# Nanobody substitutions against the BRCT domain of Phytoplasma australiense DNA ligase

The surface covered by this nanobody lay where the two ends of the target meet, on the BRCT domain of the DNA ligase from Phytoplasma australiense. It combined the N-terminal loop, a glutamate-rich C-terminal helix and the stretch leading into that helix. None of the binders described here was made or assayed, and all structures and effects on binding are predictions.

Target sequence: KAPNFFTNKKVVLTGSLQNYTRSQIKKLLIQKGAIINDALSSQTHLLITGANPGSKLQKAKTLNIQIIEEKELEELIQEK

Starting nanobody: EVQLVESGGGLVQAGGSLRLSCVASGITISKRPMAWYRQPPGNERDWVATIVRKNKFYADSVKGRFTVSRDNAKNTLYLQMNSLEPEDTATYYCWDHSDGIWGQGTLVTVSS

Structure prediction before any mutation:
């Protein structure tokens, strides 16, 4: 079985997701091996953005942090 | 039946380039996440790159050197590997995220 996309990735969430509460998505990502942080840093691997992402989106762009939108998140959390 | 067939591996000197191809059948690669993994000799398979929709994601060890892409008309996933290092030596596998299907792998050997 392949290591899933999220294993050992340091992830920050921002904005509002349409299909998940923040608690729901945090639990799912932790189950997949992600490390959830509240603040962006140079060590952050992924920013997951929902609607109204605020200043974290711009900070992620400045730090060259990879950004996932909800549609991509939904495809990546599904696996057979 | 889903099949993924990798090609393009070989022996290359450090600093060189290779382009790997993965031809898919039984699926439409443009409609699902696709990925490259690699297995160095004597080690576990490591994630290399993922393409989902128009976005591309890379392991830290390959960022800036490798590019994942796909040609939807040929139903083919590519991995362009530049500035190759001996540590990139591995068997490279194409992976269909949605069905969990691996290709057979293509060996890349980078000599110093």
């Amino acid at each position: 079985k392949a290591p899933n996309f999220f294993t050992n990735k340091k992830v920050v969430l921002t904005g509002s997701l349409q299909n998940y509460t923040r608690s729901q998505i945090k639990k799912l990502l932790i189950q997949k091996g992600a490390i959830i942080n509240d603040a962006l840093s140079s060590q952050t691997h992924l920013l997951i953005t929902g609607a109204n992402p605020g200043s974290k989106l711009q900070k992620a762009k400045t730090l060259n942090i990879q950004i996932i939108e909800e549609k991509e998140l939904e495809e990546l959390i599904q696996e057979k | 039946e889903v099949q993924l067939v990798e090609s393009g591996g070989g022996l290359v000197q450090a600093g060189g380039s290779l382009r790997l191809s993965c031809v898919a059948s039984g699926i439409t690669i443009s409609k699902r996440p696709m990925a490259w993994y690699r297995q160095p000799p004597g080690n576990e398979r490591d994630w290399v790159a993922t393409i989902v929709r128009k976005n591309k994601f890379y392991a830290d060890s390959v960022k800036g050197r490798f590019t994942v892409s796909r040609d939807n008309a040929k139903n083919t996933l590519y991995l362009q590997m530049n500035s190759l290092e001996p540590e990139d030596t591995a068997t490279y596998y194409c992976w269909d995220h949605s069905d969990g299907i691996w290709g057979q792998g293509t060996l890349v050997t980078v000599s110093s």

Residues are numbered sequentially along each chain, without an antibody numbering scheme. At the start, binder W47, T50 and F57 gathered around target F5, while binder P33, V52, R53 and N55 faced the helix at target K71, E72, E75 and L76. CDR3 reached both ends of the target chain. Each trial altered the binder and was compared with the template, meaning the best design so far. Substitutions were carried forward only when the variant ranked higher.

## Trial 1: P33A and D99E

Together, P33A and D99E left computed binding essentially unchanged. In CDR1, proline had rested against target E75 and L76. Alanine no longer reached L76 but stayed against E75 and gained a backbone hydrogen bond to it. In CDR3, glutamate preserved the aspartate's salt bridge with target K80, as its matching charge would suggest.

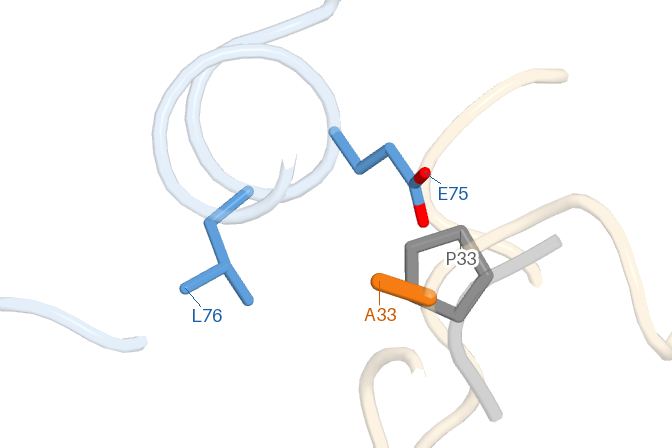
P33A beside target E75 and L76, with the old side chain in gray, the new one in orange and target residues in blue. In every panel, a dashed line is a polar contact in that particular model; the text goes by what most predictions agree on, which may be fewer bonds.

## Trial 2: Y58F

The Y58F variant ranked level with the template. This CDR2 residue hydrogen-bonded to target Q66 through its backbone, and phenylalanine did the same. The tyrosine hydroxyl apparently contributed little.

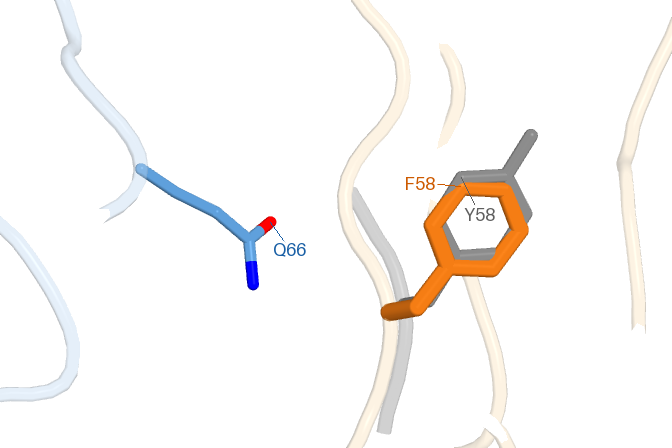
Y58F with target Q66.

## Trial 3: Y58E

Y58E was expected neither to help nor to hurt. Glutamate made no consistent contact with the target, so the backbone bond to target Q66 disappeared, along with contacts from binder Y37 to target A2 and binder N55 to target E72. These losses had little apparent cost.

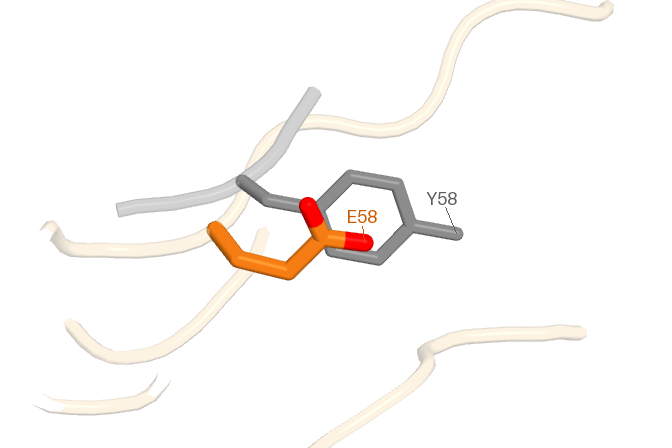
Y58E, with no target residue near enough to draw.

## Trial 4: K56H

Computed binding held steady with K56H. Both lysine and histidine only grazed target Q66 from CDR2, which probably explains why giving up the positive charge mattered so little.

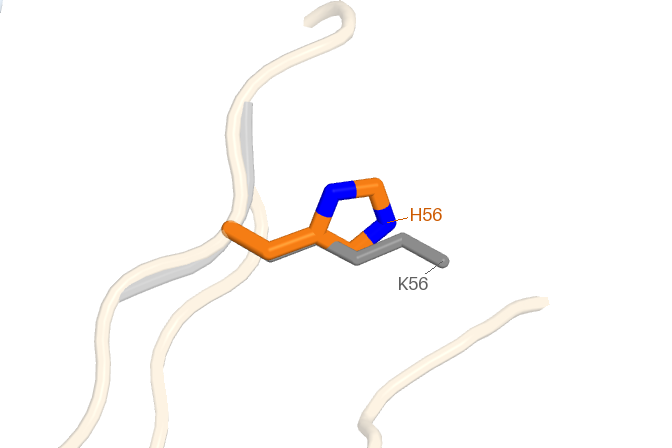
K56H, with no target residue within drawing range.

## Trial 5: Y58D

Y58D made no appreciable difference to the ranking. Like glutamate, aspartate lost the backbone bond to target Q66 and formed nothing lasting in its place. Since both aromatic and acidic residues were tolerated, this side chain seemed to play little part in recognition.

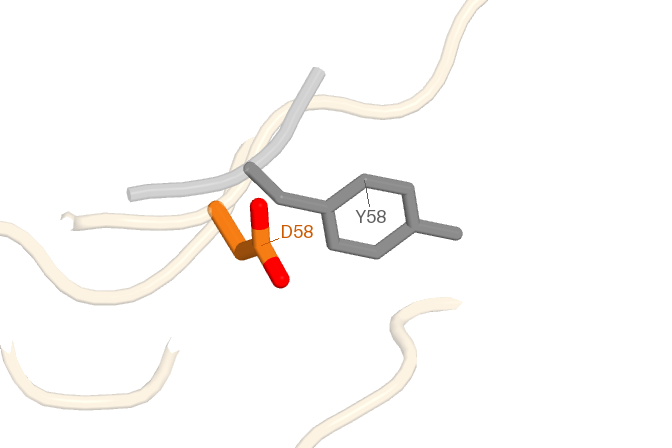
Y58D, with no target residue close enough to appear.

## Trial 6: N55D and F57P

With N55D and F57P, the design ranked far lower, and it could not be placed reliably on the target. Binder N55 had hydrogen-bonded to target E72, and binder F57 had covered target F5, L46, Q66 and I68. Aspartate would bring like charges together, while proline would remove the aromatic ring and constrain the CDR2 backbone. Either could have been responsible.

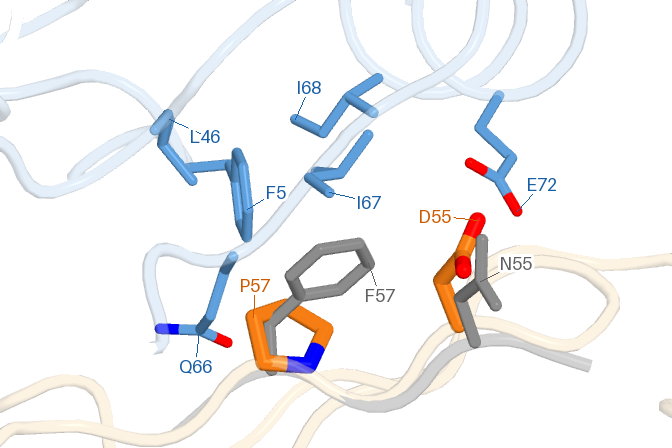
N55D and F57P laid onto the earlier design's pose, near target F5, L46, Q66, I67, I68 and E72.

## Trial 7: H97N

H97N raised computed binding and became part of the template. In CDR3, histidine had leaned on target L76 and hydrogen-bonded to the backbone of target L76 and Q78. Asparagine kept only the bond to L76. Contacts from binder Y37 to target A2 and binder R53 to target E72 also dropped out. The smaller amide may have fitted the end of the helix more easily, but the contacts alone did not explain the gain.

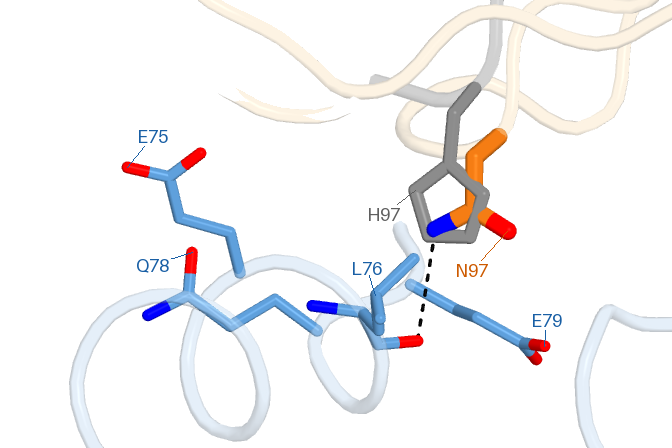
H97N near target E75, L76, Q78 and E79.

## Trial 8: R53Y

R53Y was expected to hurt binding. The CDR2 arginine had lain along target K71 and E75, forming a salt bridge with E75. Tyrosine touched only target E72, and binder V52 also lost contact with E75. A neutral ring was probably a poor replacement for a flexible, positive side chain against this acidic helix.

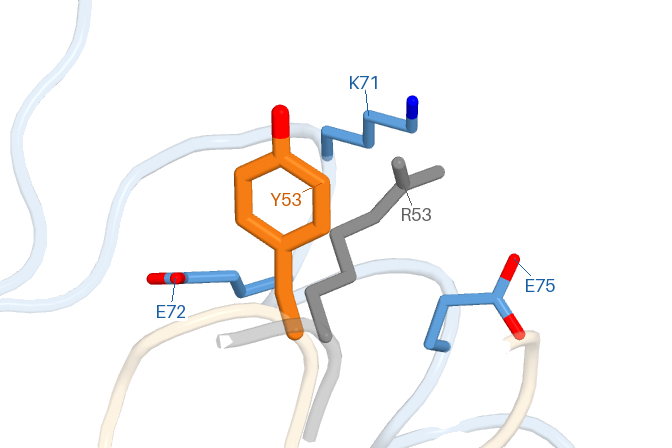
R53Y beside target K71, E72 and E75.

## Trial 9: V52I and F57M

The pairing of V52I and F57M ranked lower than the template. Isoleucine retained valine's contacts with target E72 and L76 but not E75. Methionine retained phenylalanine's contacts with target F5 and Q66 but not I68. Neighboring binder R53 and N55 also shifted their contacts along the helix. Both replacements were hydrophobic, which suggested that shape mattered in CDR2, although their effects could not be separated.

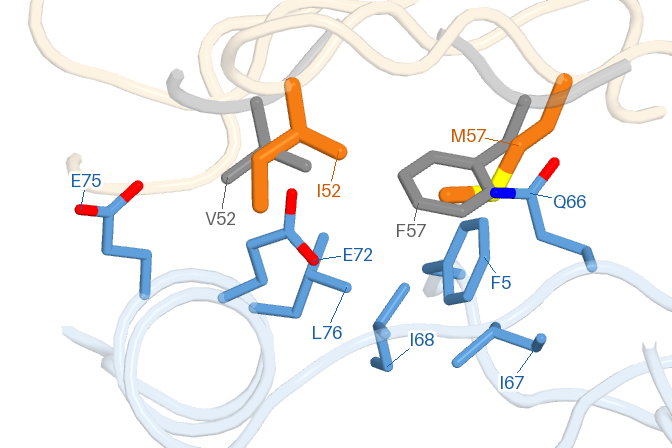
V52I and F57M among target F5, Q66, I67, I68, E72, E75 and L76.

## Trial 10: W95G and S98I

Computed binding went down when W95G and S98I were introduced into CDR3. Neither tryptophan nor glycine at 95 held a persistent target contact in this comparison. Serine at 98 had shared a backbone hydrogen bond with target K80, whereas isoleucine lay against target Q78, and the salt bridge from binder D99 to K80 was lost. The cause may have been this rearrangement, or weaker support for the loop without the tryptophan.

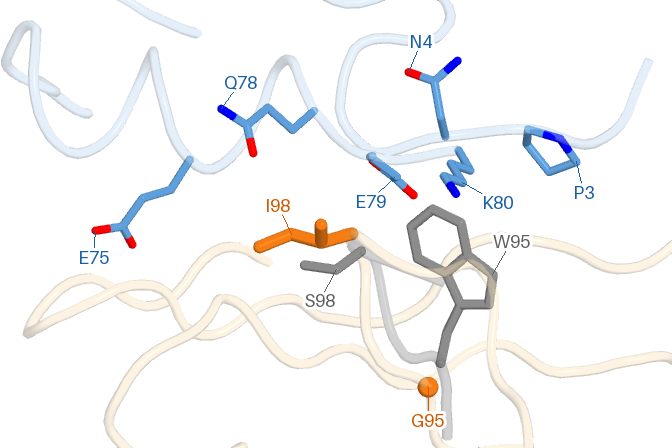
W95G and S98I with target P3, N4, E75, Q78, E79 and K80.

## Trial 11: N97Y

N97Y ranked about even with the template and was not retained. Tyrosine exchanged the hydrogen bond to the backbone of target L76 for contact with target N4, F5 and L76, spanning the loop and helix. Binder F57 gained contact with target L46 and binder W95 with target A2, but the bridge from binder D99 to target K80 disappeared. Gains and losses may have offset each other.

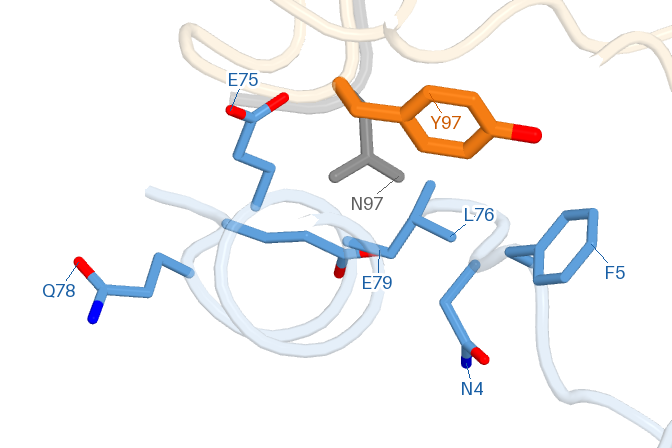
N97Y near target N4, F5, E75, L76, Q78 and E79.

## Trial 12: T50A

T50A sent computed binding sharply down, leaving no dependable model of the complex. The CDR2 threonine had sat against target F5. Alanine lacks its branched methyl and hydroxyl groups, so it may have left a gap beside that ring or weakened support for the surrounding binder residues.

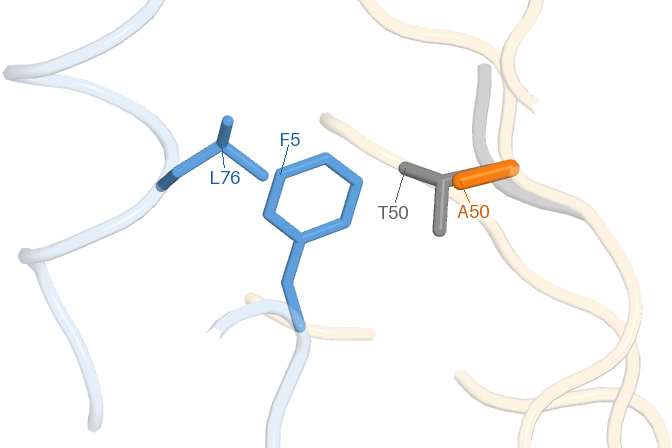
T50A with target F5 and L76.

## Trial 13: V52N and S98D

V52N with S98D was expected to hurt greatly, and the bound arrangement became uncertain. Valine had fitted against target E72, E75 and L76, while serine had bonded backbone to backbone with target K80. Asparagine would put a polar amide against the leucine, and aspartate would add negative charge near an acidic region. Both were plausible causes, and neither was tried alone.

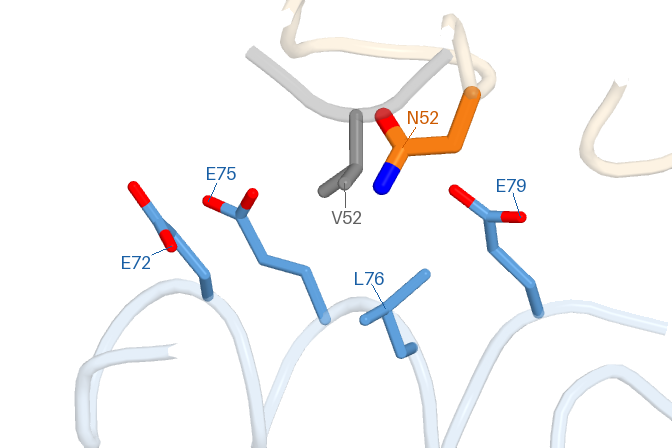
V52N near target E72, E75, L76 and E79.

## Trial 14: F57D

The F57D variant ranked far below the template and had no trustworthy binding geometry. Phenylalanine had covered target F5, Q66 and I68. A short, charged aspartate would cover this largely nonpolar patch poorly and be costly to bury, so the position probably needed a hydrophobic side chain.

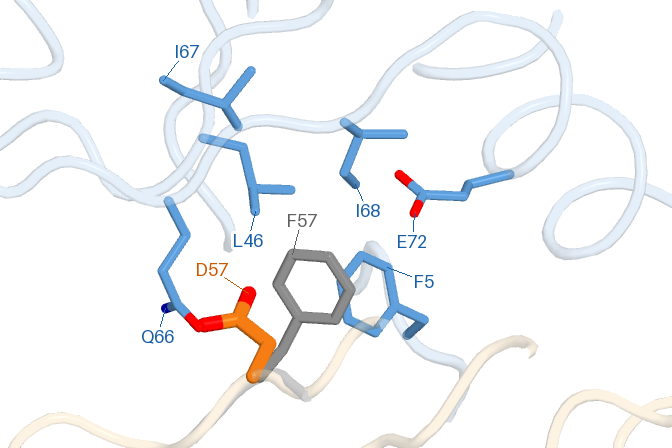
F57D laid onto the earlier design's pose, near target F5, L46, Q66, I67, I68 and E72.

## Trial 15: F57L and N97Y

Computed binding rose substantially with F57L and N97Y, and both entered the template. Leucine maintained phenylalanine's contacts with target F5, Q66 and I68. Tyrosine again replaced the hydrogen bond to target L76 with contact across target N4, F5 and L76. Binder N55 gained a hydrogen bond to the backbone of target I67, binder R53 reached target E72, and binder W95 met target A2.

Because N97Y alone had been neutral, leucine made the difference when Y97 was present. Its smaller side chain may have let CDR2 settle more closely. F57L was never tried alone, so the gain may have required both substitutions.

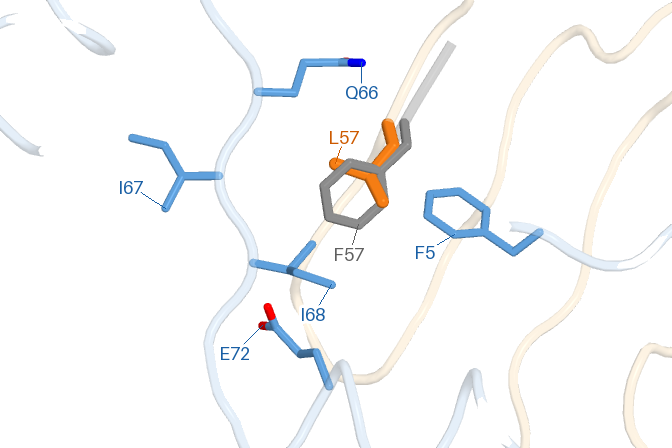
F57L among target F5, Q66, I67, I68 and E72.

## Trial 16: P33A and S98F

Combining P33A and S98F lowered the ranking markedly. Alanine only brushed target E75 and L76, where proline had sat firmly. Serine at 98 had no regular target contact in this template, and phenylalanine merely skimmed target Q78. Reduced coverage of the helix or a bulky ring disturbing CDR3 could each have contributed. P33A had been tolerated in trial 1, but with a different partner and template.

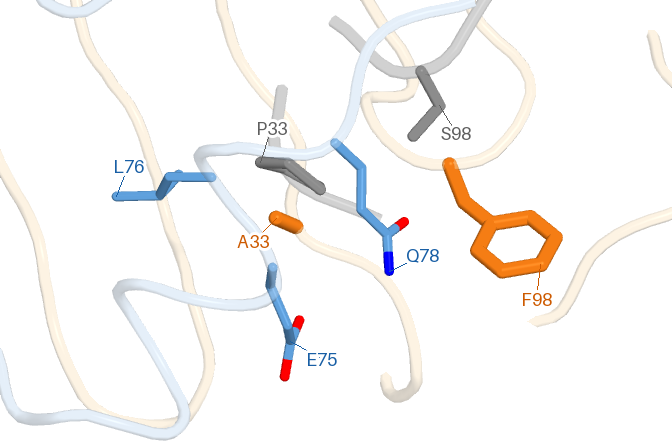
P33A and S98F near target E75, L76 and Q78.

## Trial 17: P33L

P33L was expected to hurt considerably. Leucine still contacted target E75 and L76, as proline had, but binder Y97 lost its contact with L76. A new hydrogen bond from binder K63 to the backbone of target N64 did not compensate. The larger side chain may have crowded the helix and disturbed the tyrosine's fit.

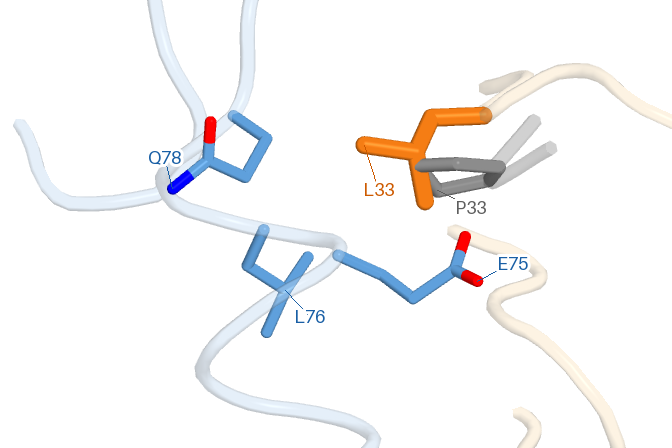
P33L beside target E75, L76 and Q78.

## Trial 18: V52P

With V52P, computed binding fell steeply. Proline kept valine's contacts with target E72 and L76 but lost E75. Binder R53 and K54 gained backbone hydrogen bonds to target E72, and K54 formed a salt bridge with target E69. Meanwhile, binder T50 lost contact with target F5, and binder W47 with target K9. Proline probably reshaped CDR2, trading a close fit around F5 for less useful polar contacts.

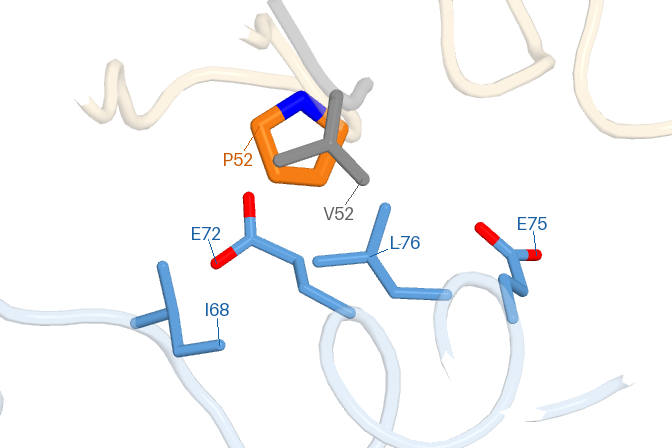
V52P with target I68, E72, E75 and L76.

## The final design and the target's preferences

The best design overall came from trial 15. It differed from the start by F57L and H97Y, the latter reached by way of asparagine. It ranked far higher than the starting nanobody, and its interface was predicted with confidence.

Final nanobody: EVQLVESGGGLVQAGGSLRLSCVASGITISKRPMAWYRQPPGNERDWVATIVRKNKLYADSVKGRFTVSRDNAKNTLYLQMNSLEPEDTATYYCWDYSDGIWGQGTLVTVSS

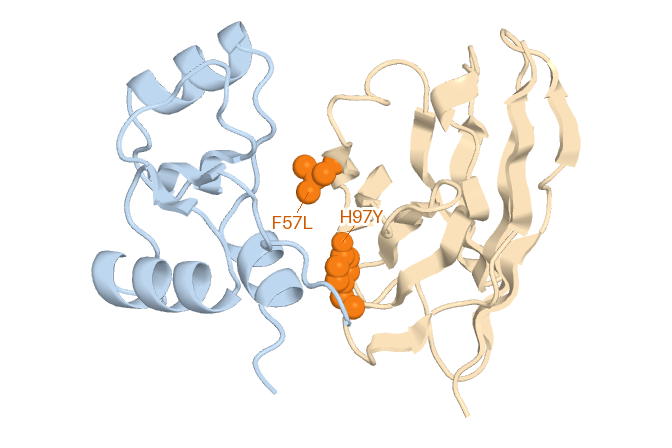
The whole final complex, with the target in pale blue, the binder in pale orange and side chains that differ from the start as orange spheres.

The predictions favored close, mostly nonpolar coverage of target F5, I68 and L76. Binder W47, T50, L57 and Y97 surrounded F5, with L57 extending to I68 and Y97 to L76. The preferred combination was leucine at 57 with tyrosine at 97, supported by threonine at 50. Against the helix, compact P33 and V52 were favored, along with a positive R53 to pair with target E75. Binder N55 supplied hydrogen bonds to target E72 and the I67 backbone, although its importance was never isolated. Binder positions 56 and 58 tolerated the replacements tried.

The predictions argued against shrinking binder T50 to alanine, placing an acid at 57, enlarging P33 to leucine, putting proline at 52, or exchanging R53 for tyrosine. Every variant that replaced binder S98 also ranked lower, though always alongside another substitution. Overall, they favored side chains sized to fit around target F5 and L76, and added polar contacts were not expected to make up for disturbing that fit.